A binder for this target faces a mixed surface. Helices present a greasy patch edged by acidic residues, and a neighboring loop adds basic ones. The binder must cover the patch with nonpolar side chains while matching charges of both signs around it.

The target is an acyl carrier protein from Alphaproteobacteria, a family that carries growing acyl chains on an arm attached to a conserved serine. The binder is an antibody Fv. Everything reported here, structures and outcomes alike, is a computed prediction that no experiment has tested.

Target sequence: MAIADVNDILFKLSGIAAEHFGVAGLQLRESTTAADVPGWDSIAHIQLMLRVEEEFGIRFKTVEIGGVQNVGELARRVMDHLRQ

Starting binder, heavy and light chains: VH: DVQLQESGPSLVKPSQTLSLTCSVTGDSDIGYGMSWIRKFPGNRLEYMGYVLYDDETNYNPSLKSRISITRDTSKNQYYLDLNSVTTEDTATYYCANLIRPYWGQGTLVTVSA VL: DIVLTQSPATLSVTPGNSVSLSCRASQSVRNNLHWYQQKSHESPRLLIKAATRLESGIPSRFSGSGSGTDFTLSINSVETEDFGMYFCQQDRDSLFTFGGGTKLEIK

Structure prediction before any mutation:
């Protein structure tokens, strides 16, 4: 994976989330939370995280999925997994 | 490696409660949710429901008055209770991880007088 | 409930030939459609995730296509180990459902 900075990850996450939630043009910010996006409940969150794993070729630990407070945290965890 | 294994009775009488356990061994980092699925004679699959990491559940409406899915994280176990069974509940019962493509081997439960 | 209708119910094929299996959803599931194989006395095995994504370890002769309501699983050059049941499954809403299945059998 050639993505190395948070803005590139946010751009990719926005595309994934737009498709997952069915919201064309969705732009995620570091401060975006699940409450900011309609339909982002517990099951949708789990499904989104699995989609993120597939798109980036990474695998989250269980504690990482439940502990994400906002998209900035998610992006940083994706970046950490990619740098390993 | 992760293994899921169903356990419980293979024969249950009508009107009783069917209780099954799904035990998870190996890598414990798969605890985000567990589903129960059953296969009827004739090869039809039915999604029964799931329990998530936060104990949130969702049940097939056709079973909602009879089904309970629970978990015990200290034992890495998930449970299915199906009340008031009839012969139409005869099936092979599977647990399957919600996130990862891990399935148990299935256990045949026959409901017969 | 989202109903998944699979056709045909039974498909007979000579090994080496190619086949396509259909799954139609009663309402759009976008790409939240997955394909499973189940052989006799075995647990279901995931083949295709998100309509088109081949699961790791699955032979490349399997492929998936479609979105929305119409989906296809294709098997190029069927091998003898491919005979068995095939199910589509959707997870678009909180209640997941399976299709009725297609039995792939030797001609």

Binder residues carry the prefix H: or L:, while target residues have none. Numbering runs sequentially along each chain and does not follow an antibody scheme.

In the starting model, H:L52, H:L98 and H:I99 lie against the target's I43 and I46, joined by H:Y32, H:Y50 and H:Y53. H:R100 forms a salt bridge with E53, and H:D29 hydrogen-bonds to T62. The light chain adds polar contacts and places L:F96 against I43. This design is the first current lead.

### Variant 1: H:Y32→F

The H:Y32→F variant is predicted to show binding on par with the current lead, which stays in place. H:Y32 sits in CDR-H1, where its ring touches the target's I46, T62 and I65 and its side chain hydrogen-bonds to the backbone of T62. Phenylalanine loses that hydrogen bond but keeps all three ring contacts. The likely inference is that the aromatic ring matters more here than the hydroxyl.

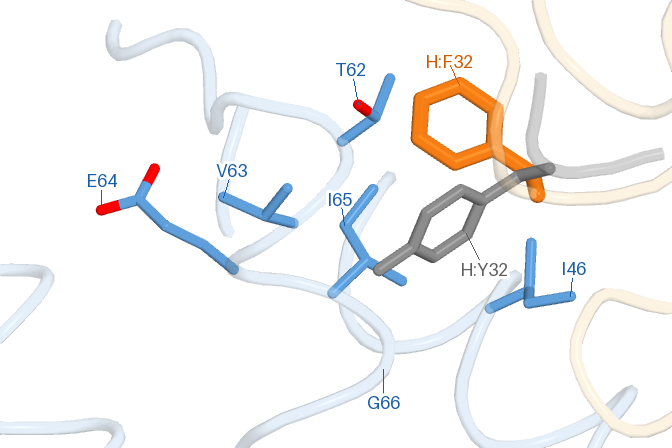
Close-up of H:Y32→F, with the old side chain in gray, the new one in orange and target residues in blue, including I46, T62 and I65. Only one of the repeated predictions is pictured each time, with dashes for its possible hydrogen bonds; the discussion ignores those that don't recur across predictions.

### Variant 2: H:Y102→P

By the model's ranking, H:Y102→P appears to be neutral, so the lead is unchanged. In CDR-H3, H:Y102 hydrogen-bonds to the target's R59. Proline makes no lasting contact with the target, and H:R100 also gives up its packing against R59. The salt bridge from H:R100 to E53 remains, which suggests that these contacts with R59 are secondary.

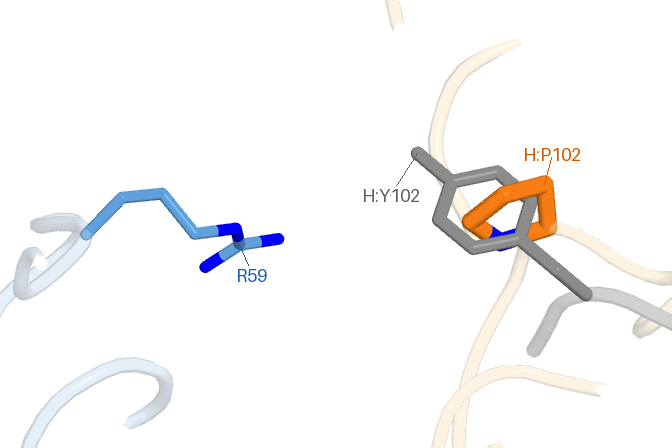
Close-up of H:Y102→P beside the target's R59.

### Variant 3: H:L52→S/H:E56→D

Binding was evaluated computationally for H:L52→S/H:E56→D, a pair of changes in CDR-H2 that is predicted to hurt binding. The lead stays. H:L52 covers the target's S42, I43 and I46, whereas serine holds no steady contact. H:E56 hydrogen-bonds to S42, and the shorter aspartate only grazes it. A small polar side chain is probably a poor cover for two isoleucines, but the pair does not show how much each change contributes.

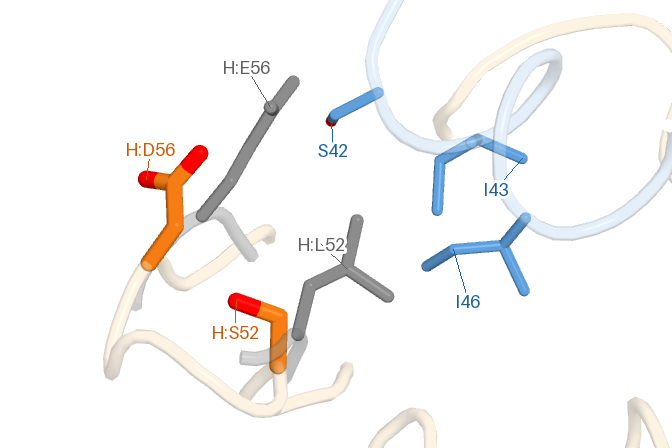
Close-up of H:L52→S and H:E56→D near the target's S42, I43 and I46.

### Variant 4: H:L52→S/L:K49→I

H:L52→S/L:K49→I computed binding outlook: strongly negative, and the lead stays. The same serine now comes with a change in the light-chain framework, where L:K49 lies along the target's L50 and E54 and pairs its positive charge with E54. Isoleucine cannot make that salt bridge. The model no longer places this complex reliably, so there are no new contacts to compare. Loss of the leucine and loss of the lysine are both plausible causes, and neither is isolated.

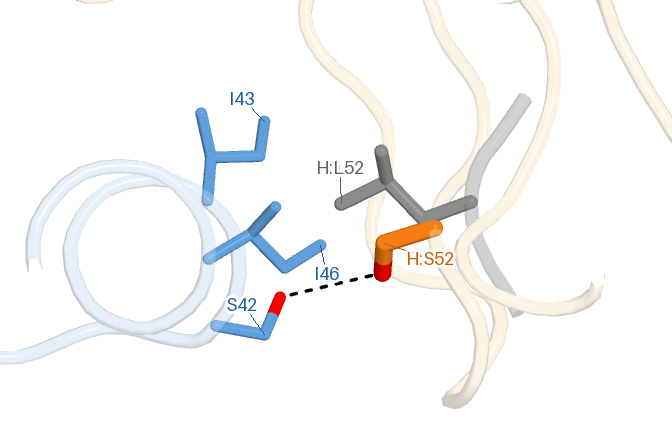
Close-up of H:L52→S near the target's S42, I43 and I46.

### Variant 5: H:Y32→F/L:R92→S

H:Y32→F/L:R92→S leaves the binder, as predicted, equally good, and the lead is kept. H:F32 still rests on the target's I46 and I65, though not on T62. In CDR-L3, L:R92 hydrogen-bonds to the backbone of H20, and serine, being much shorter, makes no steady contact. The result again suggests that the hydroxyl at H:32 is dispensable, and that the arginine's reach to H20 adds little.

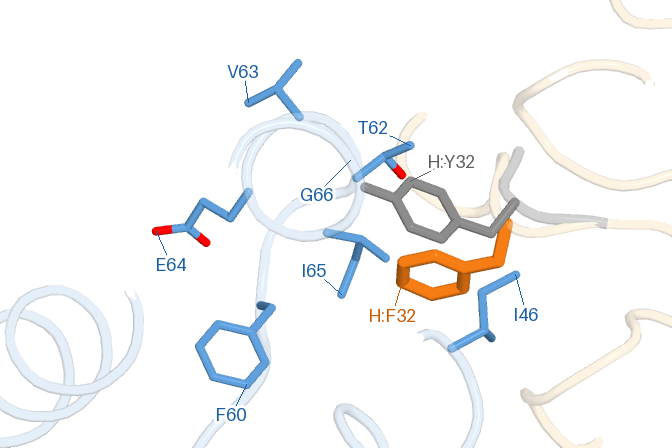
Close-up of H:Y32→F among target residues including I46, T62 and I65.

### Variant 6: H:L98→M/L:N31→H

The H:L98→M/L:N31→H variant will presumably bind about as well as the current lead, which remains. In CDR-H3, H:L98 touches the target's I43 and I46, while methionine only brushes I43. In CDR-L1, L:N31 hydrogen-bonds to R51, and histidine instead comes lightly against E19. Methionine is also nonpolar, which may be why its thinner contact is tolerated.

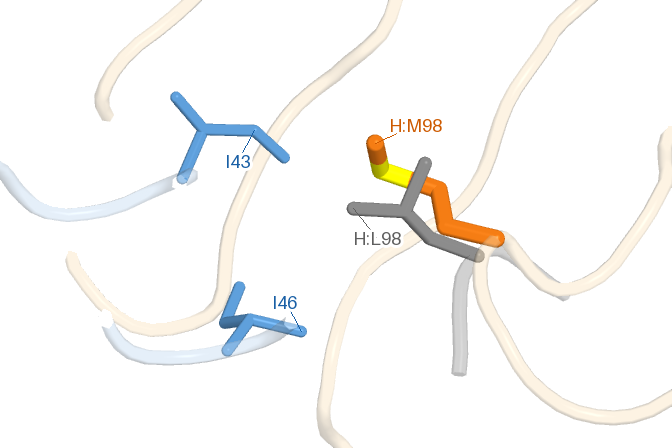
Close-up of H:L98→M near the target's I43 and I46.

### Variant 7: H:L52→W/H:R100→S

In the model's ranking, H:L52→W/H:R100→S appears to compromise binding severely, so the lead stays. Tryptophan replaces the leucine that covers S42, I43 and I46 with a much bulkier ring. Serine replaces H:R100, removing the positive charge that pairs with the target's E53 and the hydrogen bond to the backbone of F60. No dependable arrangement of the complex emerges. Excess bulk and lost charge could each contribute, and the pair cannot separate them.

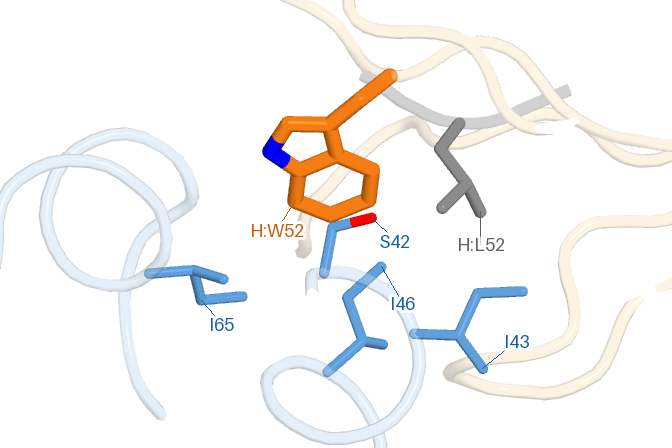
Close-up of H:L52→W near the target's S42, I43, I46 and I65.

### Variant 8: H:G33→I/L:R53→K

Binding was evaluated computationally for H:G33→I/L:R53→K, which is predicted to help binding by a large margin. Both changes carry forward into the new lead. H:G33, in CDR-H1, makes no steady contact, and isoleucine there lightly meets the target's I43 and I46. In CDR-L2, L:R53 has a salt bridge with E55 but also sits near the like-charged R51; lysine keeps the positive charge yet holds neither contact. Added nonpolar surface at H:33 may help, but such slight contacts do not account for so large a gain, and the credit is shared.

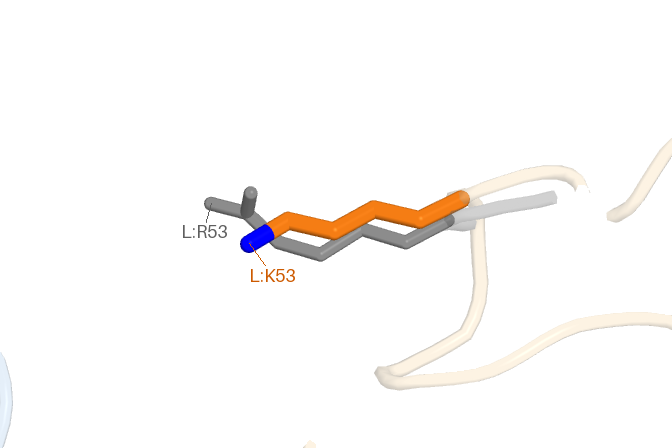
Close-up of L:R53→K, with the old binder laid onto the new pose and no target residue near enough to be drawn.

### Variant 9: H:Y50→N/L:D91→V

H:Y50→N/L:D91→V predicted binding outlook: likely negative. The lead from variant 8 stays. H:Y50, in CDR-H2, rests on the target's I43, and asparagine loses that contact. L:D91, in CDR-L3, reaches Q47 through both its backbone and its side chain; valine keeps only the backbone hydrogen bond. Swapping an aromatic ring for a small polar group beside an isoleucine is a plausible cause, though the two changes are not separated.

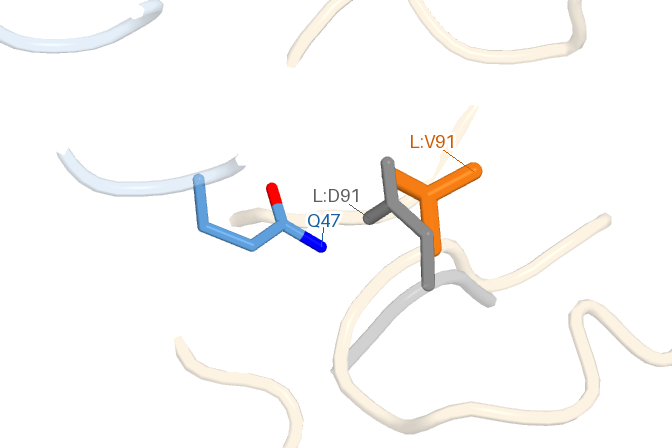
Close-up of L:D91→V near the target's Q47, with the old binder laid onto the new pose.

### Variant 10: H:I99→F/L:R30→Q

H:I99→F/L:R30→Q leaves the binder stronger, by prediction, and both changes join the lead. At the tip of the interface formed by CDR-H3, H:I99 touches the target's I46 and L50; phenylalanine spans I43, I46, Q47 and L50. In CDR-L1, L:R30 hydrogen-bonds to the backbone of E19 and H20, and glutamine makes no steady contact. The larger nonpolar ring probably covers the patch better, although the pairing leaves its share of the gain unproven.

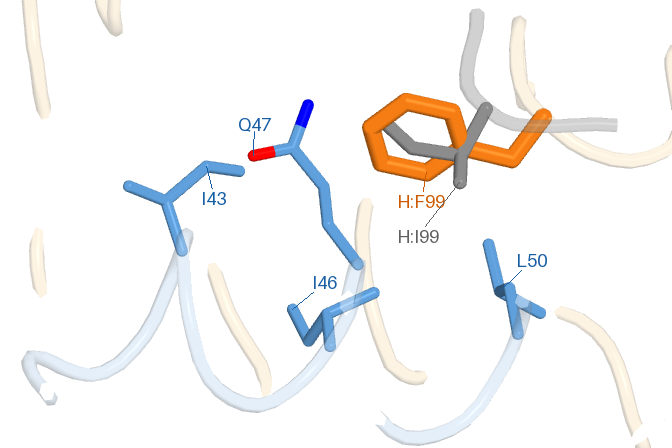
Close-up of H:I99→F near the target's I43, I46, Q47 and L50.

### Variant 11: H:D29→E/L:D91→Y

The H:D29→E/L:D91→Y variant is expected to show binding on par with the current lead, which stays. In CDR-H1, H:D29 lies against the target's K61 and uses its backbone to hydrogen-bond to T62. Glutamate, longer but equally negative, forms salt bridges with R59 and K61. L:Y91 keeps the backbone hydrogen bond to Q47. The added salt bridges bring no predicted gain, perhaps because charged groups at a surface already interact well with water.

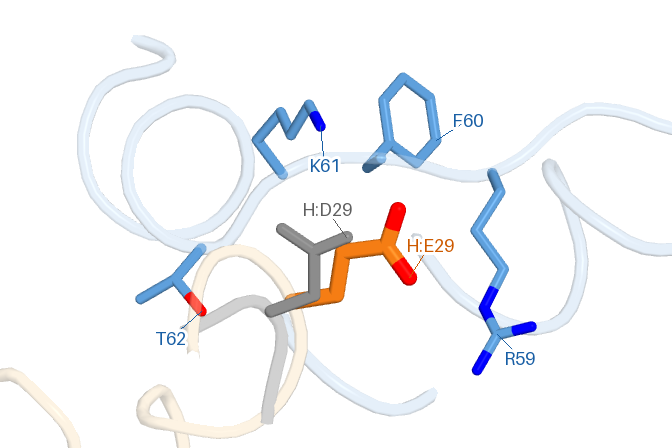
Close-up of H:D29→E near the target's R59, F60, K61 and T62.

### Variant 12: H:G31→A/H:Y53→F

By the model's ranking, H:G31→A/H:Y53→F appears to compromise binding, and the lead is kept. H:G31, in CDR-H1, makes a backbone hydrogen bond to the target's T62, which alanine loses, leaving only a glancing contact. In CDR-H2, H:Y53 covers S42, I46 and G66, while phenylalanine shifts to T62 and G66. Either change could be responsible.

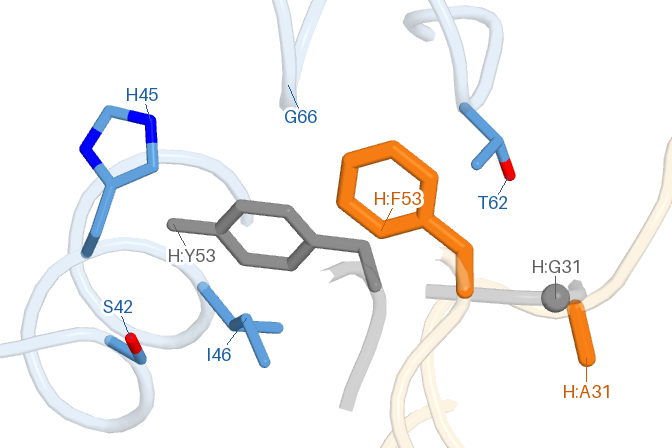
Close-up of H:G31→A and H:Y53→F near the target's S42, H45, I46, T62 and G66.

### Variant 13: H:G31→T/H:Y53→I

Binding was evaluated computationally for H:G31→T/H:Y53→I, which is predicted neither to help nor to hurt. The lead stays. H:I53 touches the target's T62 and G66, just as phenylalanine did, and also lacks the tyrosine hydroxyl. The clearer difference from variant 12 is at H:31, where threonine keeps the backbone hydrogen bond to T62 and adds one from its side chain. That polar link may be what offsets the change at H:53.

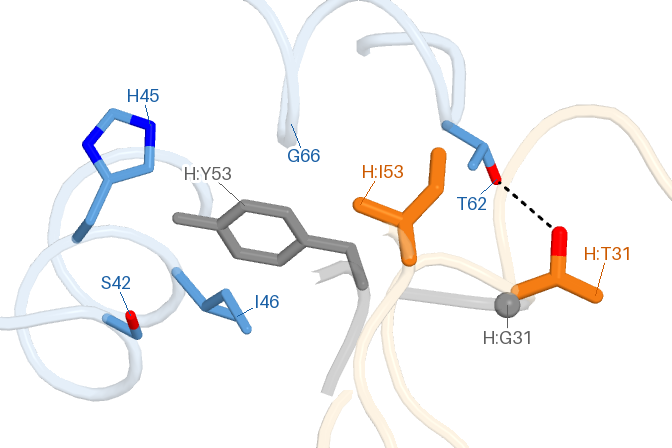
Close-up of H:G31→T and H:Y53→I near the target's S42, H45, I46, T62 and G66.

### Variant 14: H:Y32→F

H:Y32→F computed binding outlook: likely neutral, so the lead does not change. The change from variant 1 is now tested on the improved lead. The tyrosine here touches the target's I46 and I65, and phenylalanine keeps both and adds L50. The outcome fits the earlier inference that the ring does the work at this position.

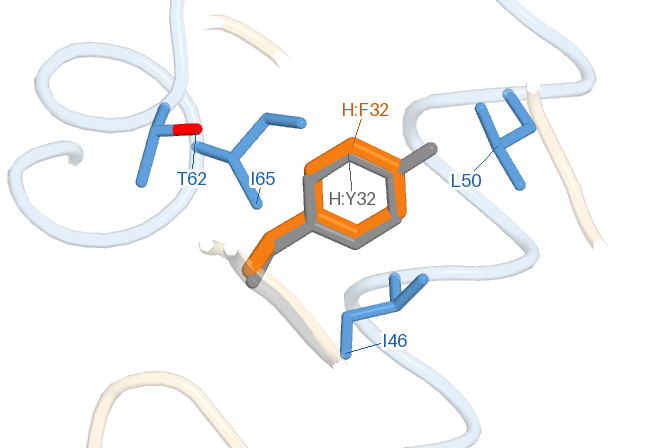
Close-up of H:Y32→F near the target's I46, L50, T62 and I65.

### Variant 15: H:S28→D/H:F99→P

H:S28→D/H:F99→P leaves a far weaker binder, according to the prediction, and the lead stays. In CDR-H1, H:S28 makes a backbone hydrogen bond to the target's T62, which is absent with aspartate. In CDR-H3, H:F99 spans I43, I46, Q47 and L50, and proline holds only L50. Lost aromatic cover is the likelier main cause, but the two changes arrive together.

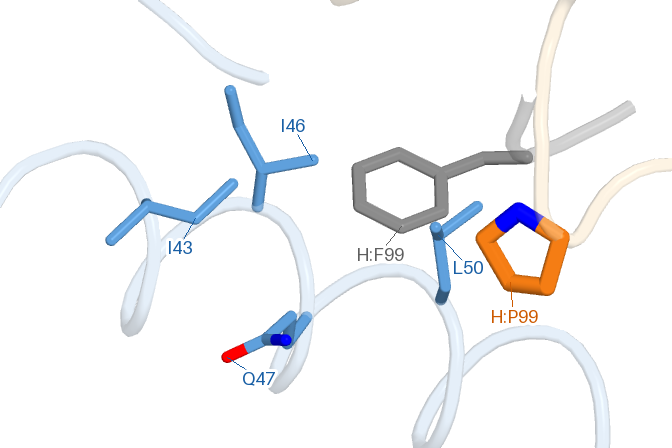
Close-up of H:F99→P near the target's I43, I46, Q47 and L50.

### Variant 16: L:R92→S

The L:R92→S variant will presumably bind on par with the current lead, which is retained. In this lead, L:R92 makes no steady contact with the target, and neither does serine. With nothing lost at the position itself, an even result is unsurprising, and it agrees with variant 5.

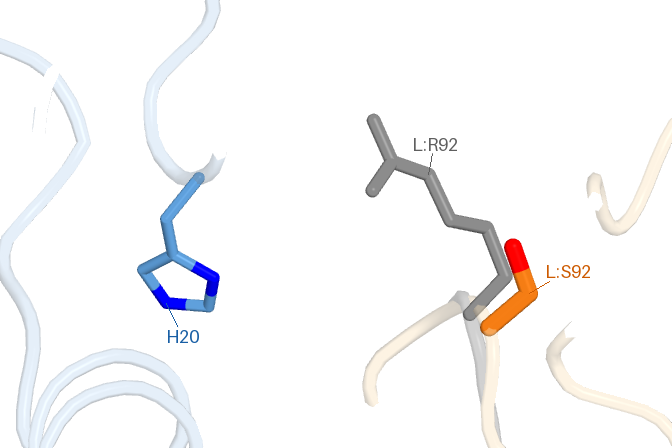
Close-up of L:R92→S near the target's H20.

### Variant 17: H:E56→I

In the model's ranking, H:E56→I appears to boost binding, and the change joins the lead. In CDR-H2, H:E56 hydrogen-bonds to the target's S42, while isoleucine only skims it. Elsewhere, H:D29 gains a salt bridge with R59 and H:R100 a hydrogen bond to the backbone of F60, but both also appeared in variant 14 without a gain. The contacts therefore do not explain this improvement.

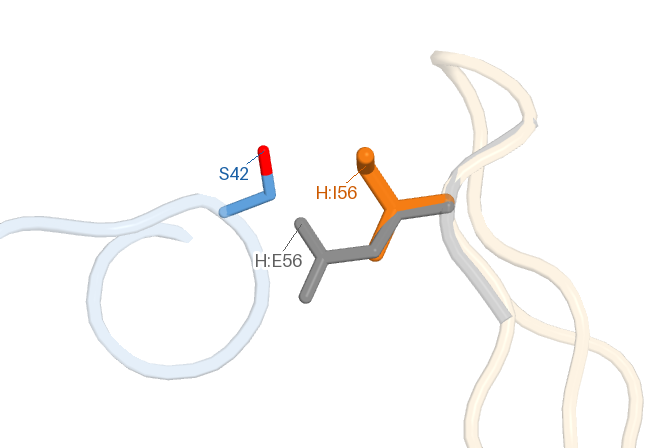
Close-up of H:E56→I near the target's S42.

### The final design and what the target wants

The best design overall is the lead after variant 17. It carries H:G33→I, H:I99→F, H:E56→I, L:R30→Q and L:R53→K, and is predicted to bind far better than the starting design.

Final binder, heavy and light chains: VH: DVQLQESGPSLVKPSQTLSLTCSVTGDSDIGYIMSWIRKFPGNRLEYMGYVLYDDITNYNPSLKSRISITRDTSKNQYYLDLNSVTTEDTATYYCANLFRPYWGQGTLVTVSA VL: DIVLTQSPATLSVTPGNSVSLSCRASQSVQNNLHWYQQKSHESPRLLIKAATKLESGIPSRFSGSGSGTDFTLSINSVETEDFGMYFCQQDRDSLFTFGGGTKLEIK

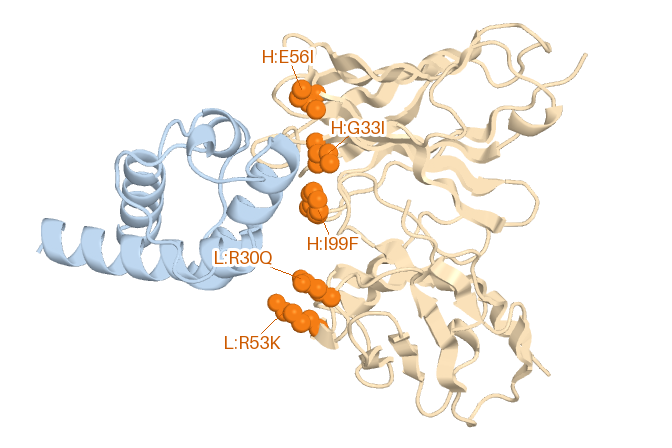
The whole final complex, with the target in pale blue, the binder in pale orange and the side chains that differ from the start as orange spheres.

The predictions favor a nonpolar core over the target's I43, I46 and L50. At H:99, a broad aromatic ring looks best and proline looks poor, though both were tested alongside other changes. At H:52, leucine is the safe choice: serine and tryptophan both appear in losing pairs. H:32 needs an aromatic ring, but not its hydroxyl. H:50 seems to prefer tyrosine to asparagine, again from a paired test.

Around that core, the predictions favor keeping the positive charge of H:R100 near E53 and that of L:K49 near E54, though neither was tested alone. In the final model, L:K53 also pairs with E54. At H:31, glycine or threonine preserves the hydrogen bond to T62, while alanine may not.

Some polar contacts look expendable. L:R92 and H:Y102 can be replaced at no predicted cost, and H:E56 gives way to isoleucine with a gain. The contacts to avoid losing are those over the greasy patch; an extra salt bridge at its rim is no assurance of tighter predicted binding.